# Designing a minibinder for a terminase small subunit

The target is a terminase small subunit from Mycobacteriaceae, or possibly one domain of it. The site is a mostly helical surface combining hydrophobic and charged side chains.

Target sequence: MSTTQRGRPPTTETRIRRQYQDLLEEIGGGRIDYSPDELDMIETAVRLGQRIELLGKALAAESGKEKPDPAVLVRVSAEMRASEKEAAMTAGRVRRGLEKTMAVADKPLTAVRVAGHNGGRR

Starting minibinder, 67 residues: MLPRFRNSREFSDYLMENDPEVREAFEEAKEEAGYDDEEDEEELEDIMKDVAVLLYGKEYANEYWDR

Target residues P70, A71, L73, V74, A78 and A82 form a nonpolar strip, bordered by the charged R75, E79, R81 and K85. The binder meets it with helix 2, helix 3 and the loop between them. All structures and binding outcomes here come from computation rather than measurement. Each variant is made from, and compared with, the best design so far, called the baseline.

## A33F

Binder A33, in helix 2, only grazes target A82. What happens when it becomes phenylalanine?

Prediction: The variant is predicted to bind better and becomes the baseline. F33 rests against target A78, E79 and A82, probably covering surface that alanine cannot reach. Elsewhere, binder D50 gains a hydrogen bond to target S77, and binder L55 meets target P68.

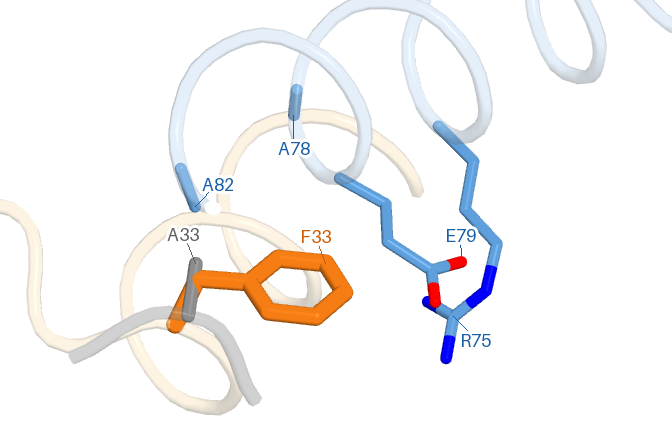
A33F beside target R75, A78, E79 and A82, with the old side chain gray, the new one orange and target residues blue. These views use one predicted model apiece and draw its polar contacts as dashes; the text counts only contacts that most of the models share.

## E32D

In the baseline, binder E32 in helix 2 forms a salt bridge with target R75. Does a shorter acid make a difference?

Prediction: Predicted binding is about the same, so the baseline stays. D32 keeps the salt bridge, and binder I47 gains contact with target R81. The flexible R75 can presumably reach either acid.

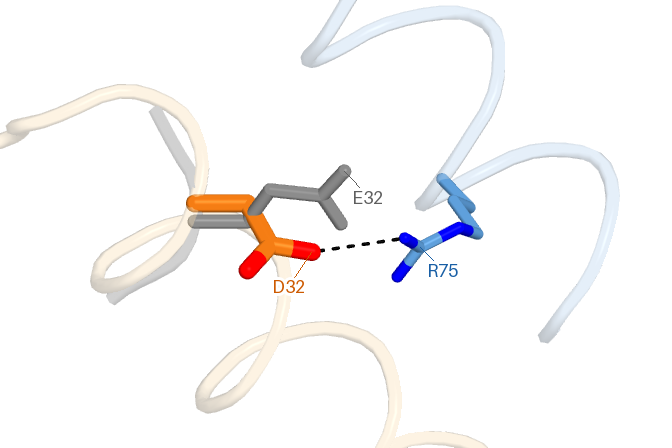
E32D beside target R75.

## F33R

Binder F33 lies against target A78, E79 and A82. How does arginine fare there?

Prediction: Predicted binding is far weaker, and F33 stays. No reliable bound arrangement emerges, so new contacts cannot be assigned. Although target E79 offers an opposite charge, arginine is probably a poor cover for the two alanines.

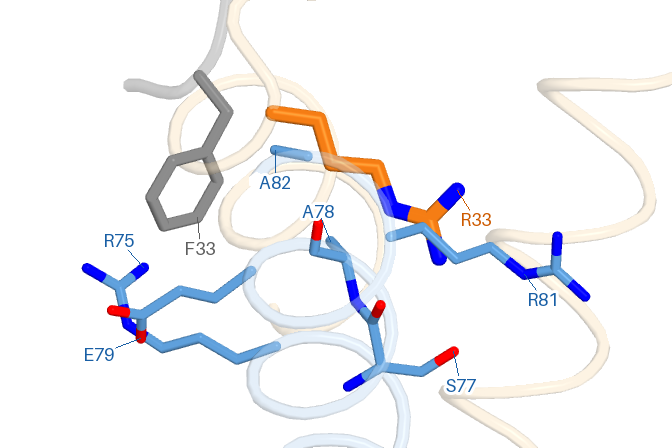
F33R laid onto the baseline pose, near target A78, E79, R81 and A82.

## L15Q

Binder L15, in helix 1, makes marginal contact with target P70. What follows from placing polar glutamine here?

Prediction: This variant is predicted to bind worse and is set aside. Q15 is just as peripheral, but binder D50 loses its hydrogen bond to target S77. Leucine may support the binder's own packing, affecting the interface indirectly.

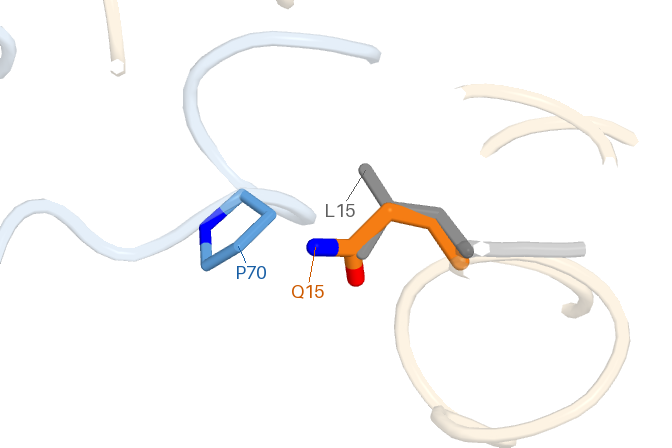
L15Q beside target P70.

## V51I

Binder V51, in helix 3, sits against target L73 and V74. What does isoleucine's extra carbon do?

Prediction: Predicted binding is weaker, so V51 remains. I51 touches the same residues, while binder M48 loses target V74 and binder L55 loses target P68. The spot may already be full, with added bulk nudging neighbors away.

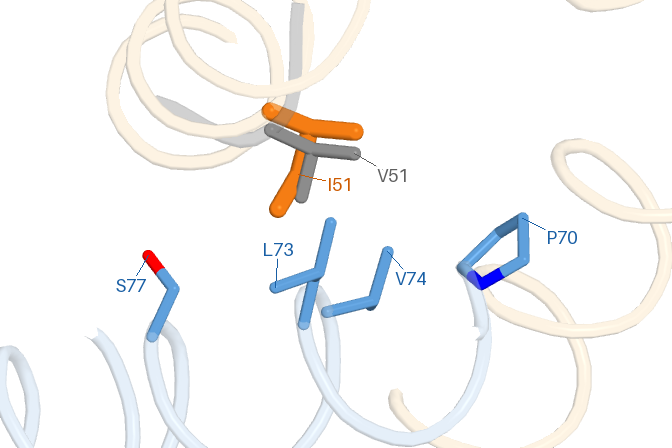
V51I among target P70, L73, V74 and S77.

## V22Y

Binder V22, in helix 2, contacts target P70. How does the design respond to tyrosine?

Prediction: It is predicted to bind far worse, and the edit is dropped. The complex cannot be modelled with confidence. A plausible reason is that the large ring does not fit where valine approaches the target.

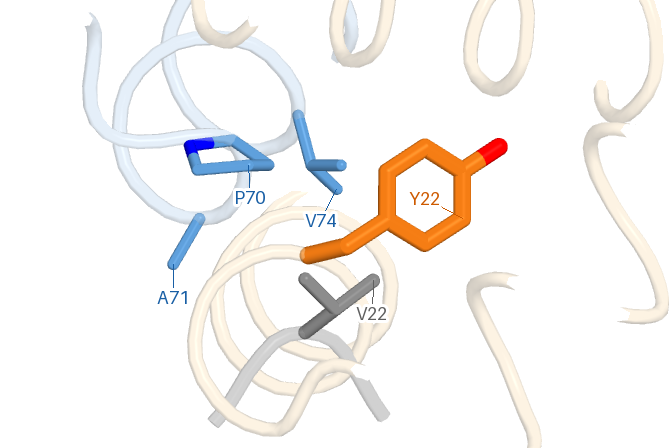
V22Y laid onto the baseline pose, near target P70, A71 and V74.

## Y35W

Binder Y35, in the loop after helix 2, rests on target A78 and A82 and hydrogen bonds to their backbone. What comes of exchanging it for tryptophan?

Prediction: The exchange makes predicted binding weaker, and Y35 is kept. W35 touches A78 but loses A82 and the backbone bonds, suggesting that tyrosine's hydroxyl matters. Among other shifts, binder E32 sits near the like-charged target E79, and binder D50 loses its bond to target S77.

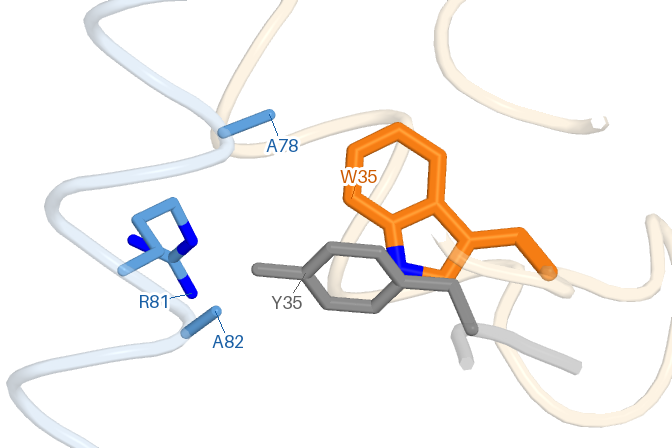
Y35W beside target A78, R81 and A82.

## D50E

Binder D50, in helix 3, hydrogen bonds to target S77 and forms a salt bridge with target R81. Does lengthening the acid matter?

Prediction: Predicted binding hardly changes, and D50 stays. E50 makes both interactions, which probably explains the tolerance. Nearby, target R81 trades binder D46 for binder I47, and binder M48 loses contact with target V74.

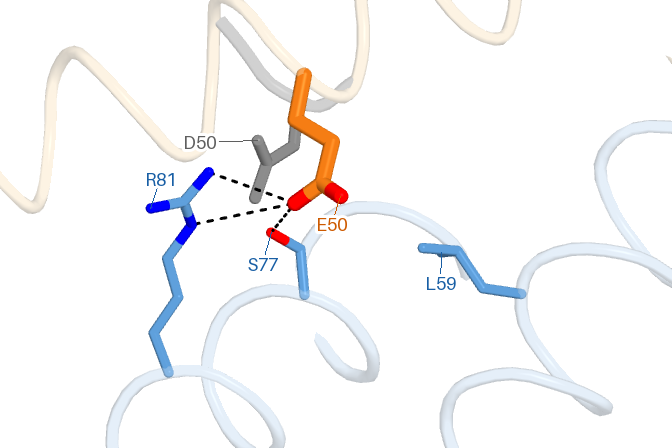
D50E with target L59, S77 and R81.

## L54T

Binder L54, in helix 3, touches target L59, S63 and L73. What is the effect of the smaller, more polar threonine?

Prediction: The variant is predicted to bind about as well, leaving the baseline in place. T54 keeps S63 and L73 but loses L59. Binder D50 settles against target S77, while binder M48 leaves target V74. Leucine's extra reach seems to bring little net benefit.

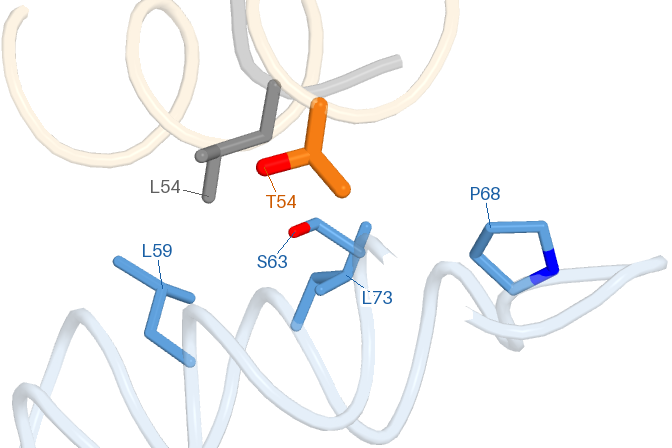
L54T near target L59, S63, P68 and L73.

## D46W

Binder D46, in helix 3, lies against target R81 and forms a salt bridge with it. What happens with an uncharged tryptophan?

Prediction: There is little change in predicted binding, and the edit is not adopted. W46 contacts R81 without a salt bridge, and binder D50 loses its hydrogen bond to target S77. Packing between the ring and the arginine may offset those losses.

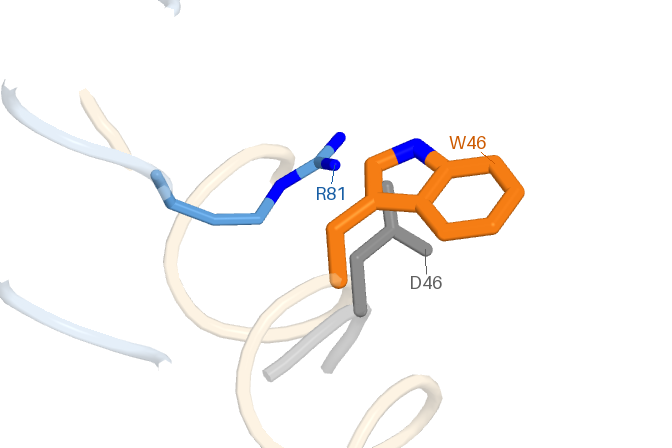
D46W beside target R81.

## L54G

Binder L54 still contacts target L59, S63 and L73. What if its side chain is removed altogether?

Prediction: Predicted binding is stronger, and L54G joins A33F in the baseline. G54 only skims target S63, P68 and L73, and binder M48 loses target V74, but binder D50 now fits against target L59 and S77. Glycine usually destabilizes a helix, yet here the freed space may let helix 3 seat better.

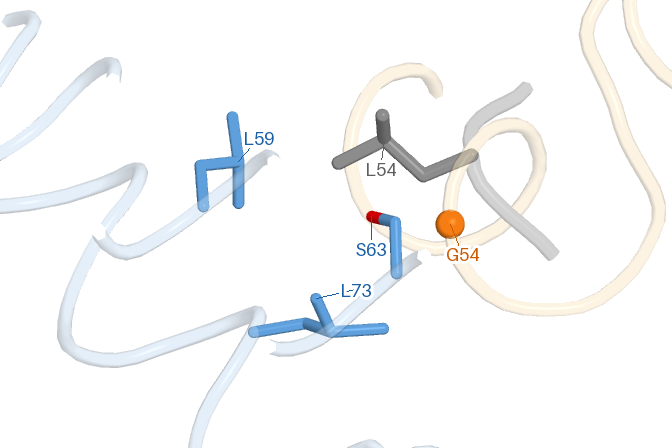
L54G near target L59, S63 and L73.

## Y35M + I47V + G54L

Binder Y35 contacts and hydrogen bonds to target A78 and A82. In helix 3, binder I47 touches target S77 and A78, and binder G54 skims target S63, P68 and L73. How do methionine, valine and leucine fare in their respective places?

Prediction: The combination is predicted to bind far worse and is discarded. M35 scarcely reaches the alanines and makes no hydrogen bonds to them. V47 touches target V74, S77, A78 and R81, and L54 regains its earlier contacts. Losing the tyrosine and restoring bulk at 54 may both hurt, but the edits cannot be separated.

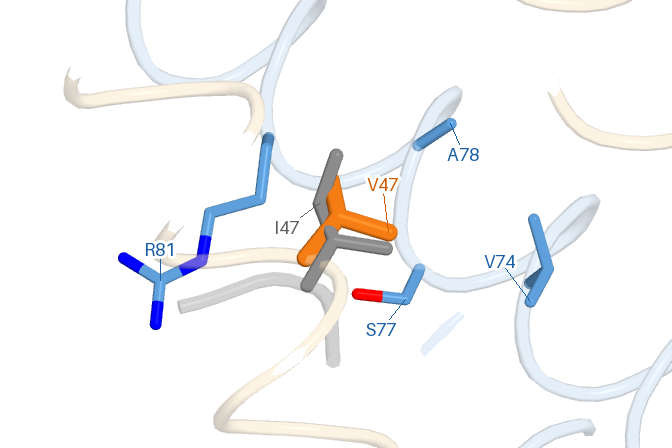
I47V among target V74, S77, A78 and R81.

## A25D + F26Y + D46P

In helix 2, binder A25 touches target A71, V74 and R75, and binder F26 touches V74. Binder D46 pairs with target R81. What results from two more polar residues and a proline?

Prediction: Predicted binding is far weaker, and none is kept. D25 lies against A71 and V74 without pairing with R75, Y26 nearly loses V74, and P46 touches R81 without a salt bridge. Charge on a nonpolar patch, poorer ring packing and proline within a helix could each contribute.

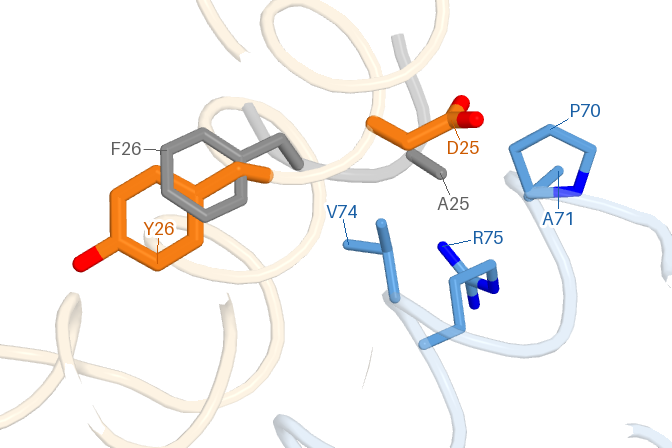
A25D + F26Y near target P70, A71, V74 and R75.

## Y14W + F33G + Y35M

Binder Y14, in helix 1, has no consistent target contact. Binder F33 and Y35 together cover target A78, E79 and A82. What does replacing all three aromatics do?

Prediction: The variant is predicted to bind worse, so the baseline holds. None of the new residues keeps a steady hold on the target. Uncovering the alanine patch is a likely cause, though no single edit can be blamed.

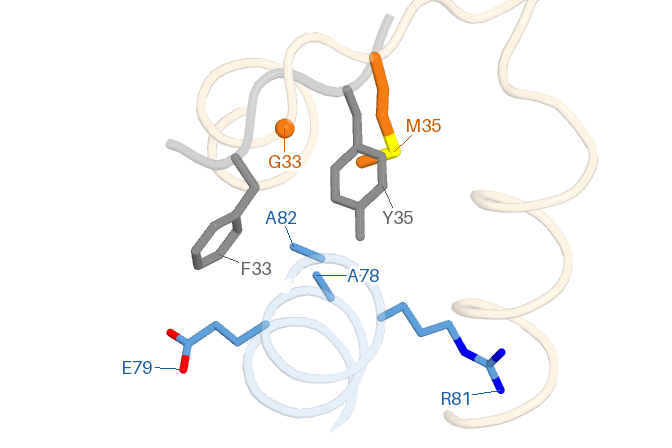
F33G + Y35M near target A78, E79, R81 and A82.

## F33R with G54 present

Binder F33 still rests on target A78, E79 and A82. How does arginine fare now that the baseline carries G54?

Prediction: Once again predicted binding is far weaker, with no dependable placement on the target, and F33 stays. The change in helix 3 apparently does not make a charged side chain acceptable over this patch.

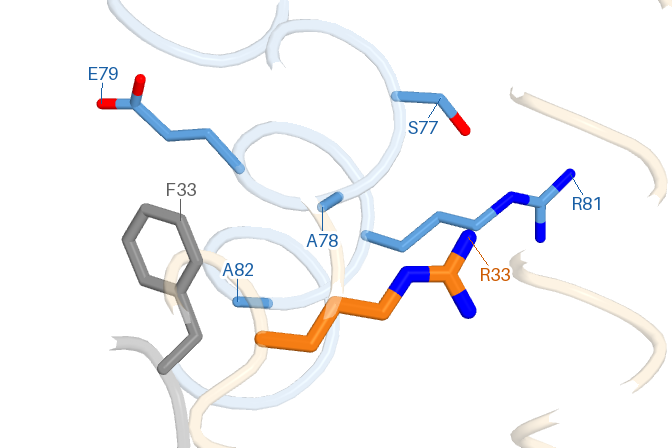
F33R laid onto the baseline pose, near target S77, A78, E79, R81 and A82.

## F33A

Binder F33, spanning target A78, E79 and A82, is an alanine in the starting design. What happens on changing it back?

Prediction: The reversion is predicted to bind far worse and is rejected. No trustworthy complex emerges, which suggests that the baseline leans on the ring. The contacts do not explain why the earlier combination containing F33G suffers less.

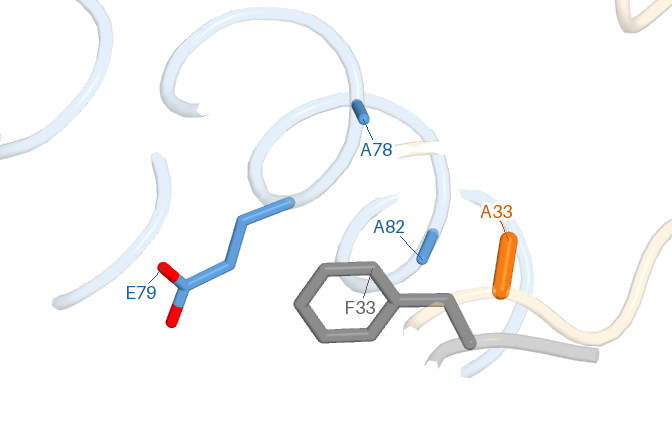
F33A laid onto the baseline pose, near target A78, E79 and A82.

## G54H

Binder G54 lightly brushes target S63, P68 and L73. What does histidine do in that space?

Prediction: With histidine, predicted binding is weaker, so G54 remains. H54 contacts target L59, S63 and L73, but binder D50 loses L59 and binder L55 loses target P68. Like leucine, histidine may make its own contacts at the expense of the surrounding fit.

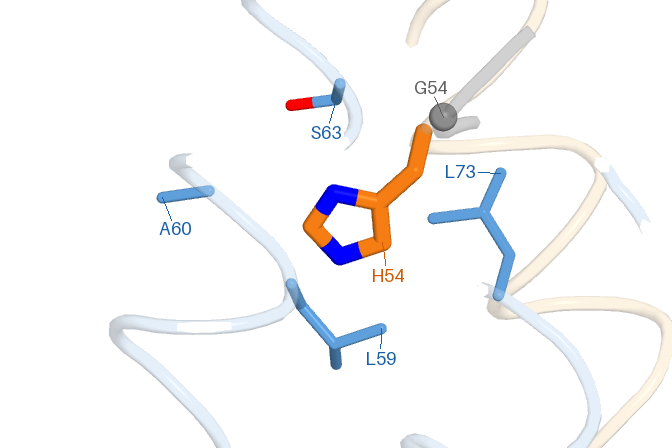
G54H near target L59, A60, S63 and L73.

## R9E + D19Y + D46L

Binder R9, in helix 1, has no regular target contact. Binder D19, in the loop before helix 2, grazes target P70, and binder D46 forms a salt bridge with target R81. What comes of reversing the first charge and removing the other two?

Prediction: The variant is predicted to bind better, and all three edits enter the baseline. E9 still has no regular contact, Y19 rests on P70, and L46 lies against R81 without the salt bridge. Binder E21 gains P70 and no longer sits near the like-charged target D69. Binder V22 gains target V74, while binder L55 loses target P68. Aromatic rings pair well with proline, so improved packing around P70 is a plausible reason, but no edit is tested alone.

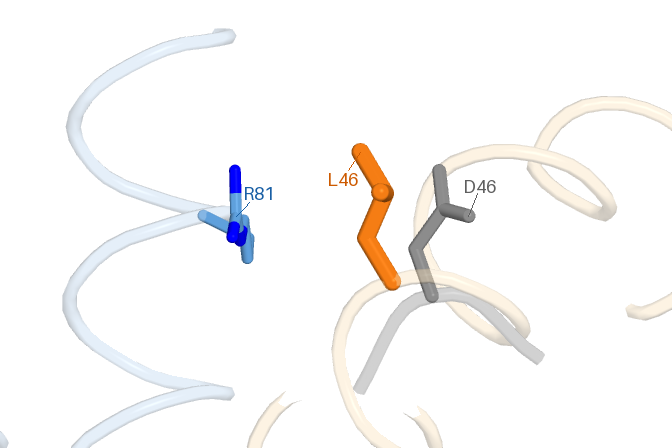
D46L beside target R81.

## The resulting design: R9E + D19Y + A33F + D46L + L54G

The best design overall is: MLPRFRNSEEFSDYLMENYPEVREAFEEAKEEFGYDDEEDEEELELIMKDVAVGLYGKEYANEYWDR

It is predicted to bind far better than the starting design, and its interface is modelled with confidence.

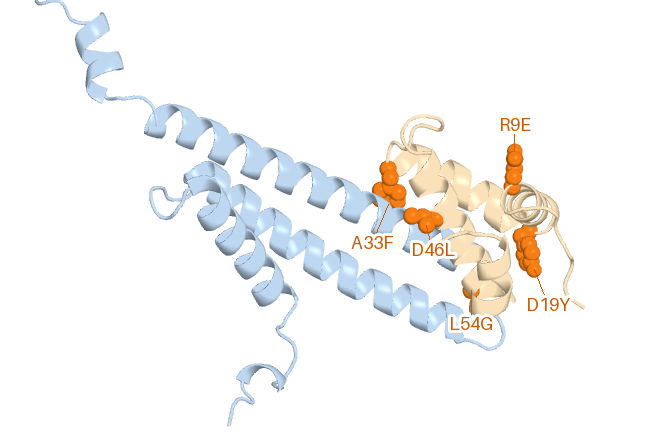
The whole final complex, with the target pale blue, the binder pale orange and side chains that differ from the start as orange spheres.

## What this target wants from a binder

The predictions favor aromatic cover over target A78 and A82. Phenylalanine at binder position 33 has the clearest support, and tyrosine at 35 adds backbone hydrogen bonds that neither tryptophan nor methionine reproduces.

Along target P70 to A78, the modelled interface rests on binder V22, A25, F26, I47, V51 and L55. Compact valine is preferred over the larger replacements tried at 22 and 51. Binder Y19 extends this surface, though its support comes only from a combination. At 54, glycine is favored over leucine, threonine and histidine despite touching the target less.

Around the border, binder E28, D40 and D50 pair with target R75, K85 and R81, respectively. Either acid serves at binder positions 32 and 50, and position 46 can do without its charge.

The predictions argue against arginine or alanine at 33, tyrosine at 22, isoleucine at 51, bulk at 54 and glutamine in place of binder L15. They also disfavor A25D + F26Y + D46P as a group. Added contacts alone are a poor guide, since an edit can also change how its neighbors meet the target.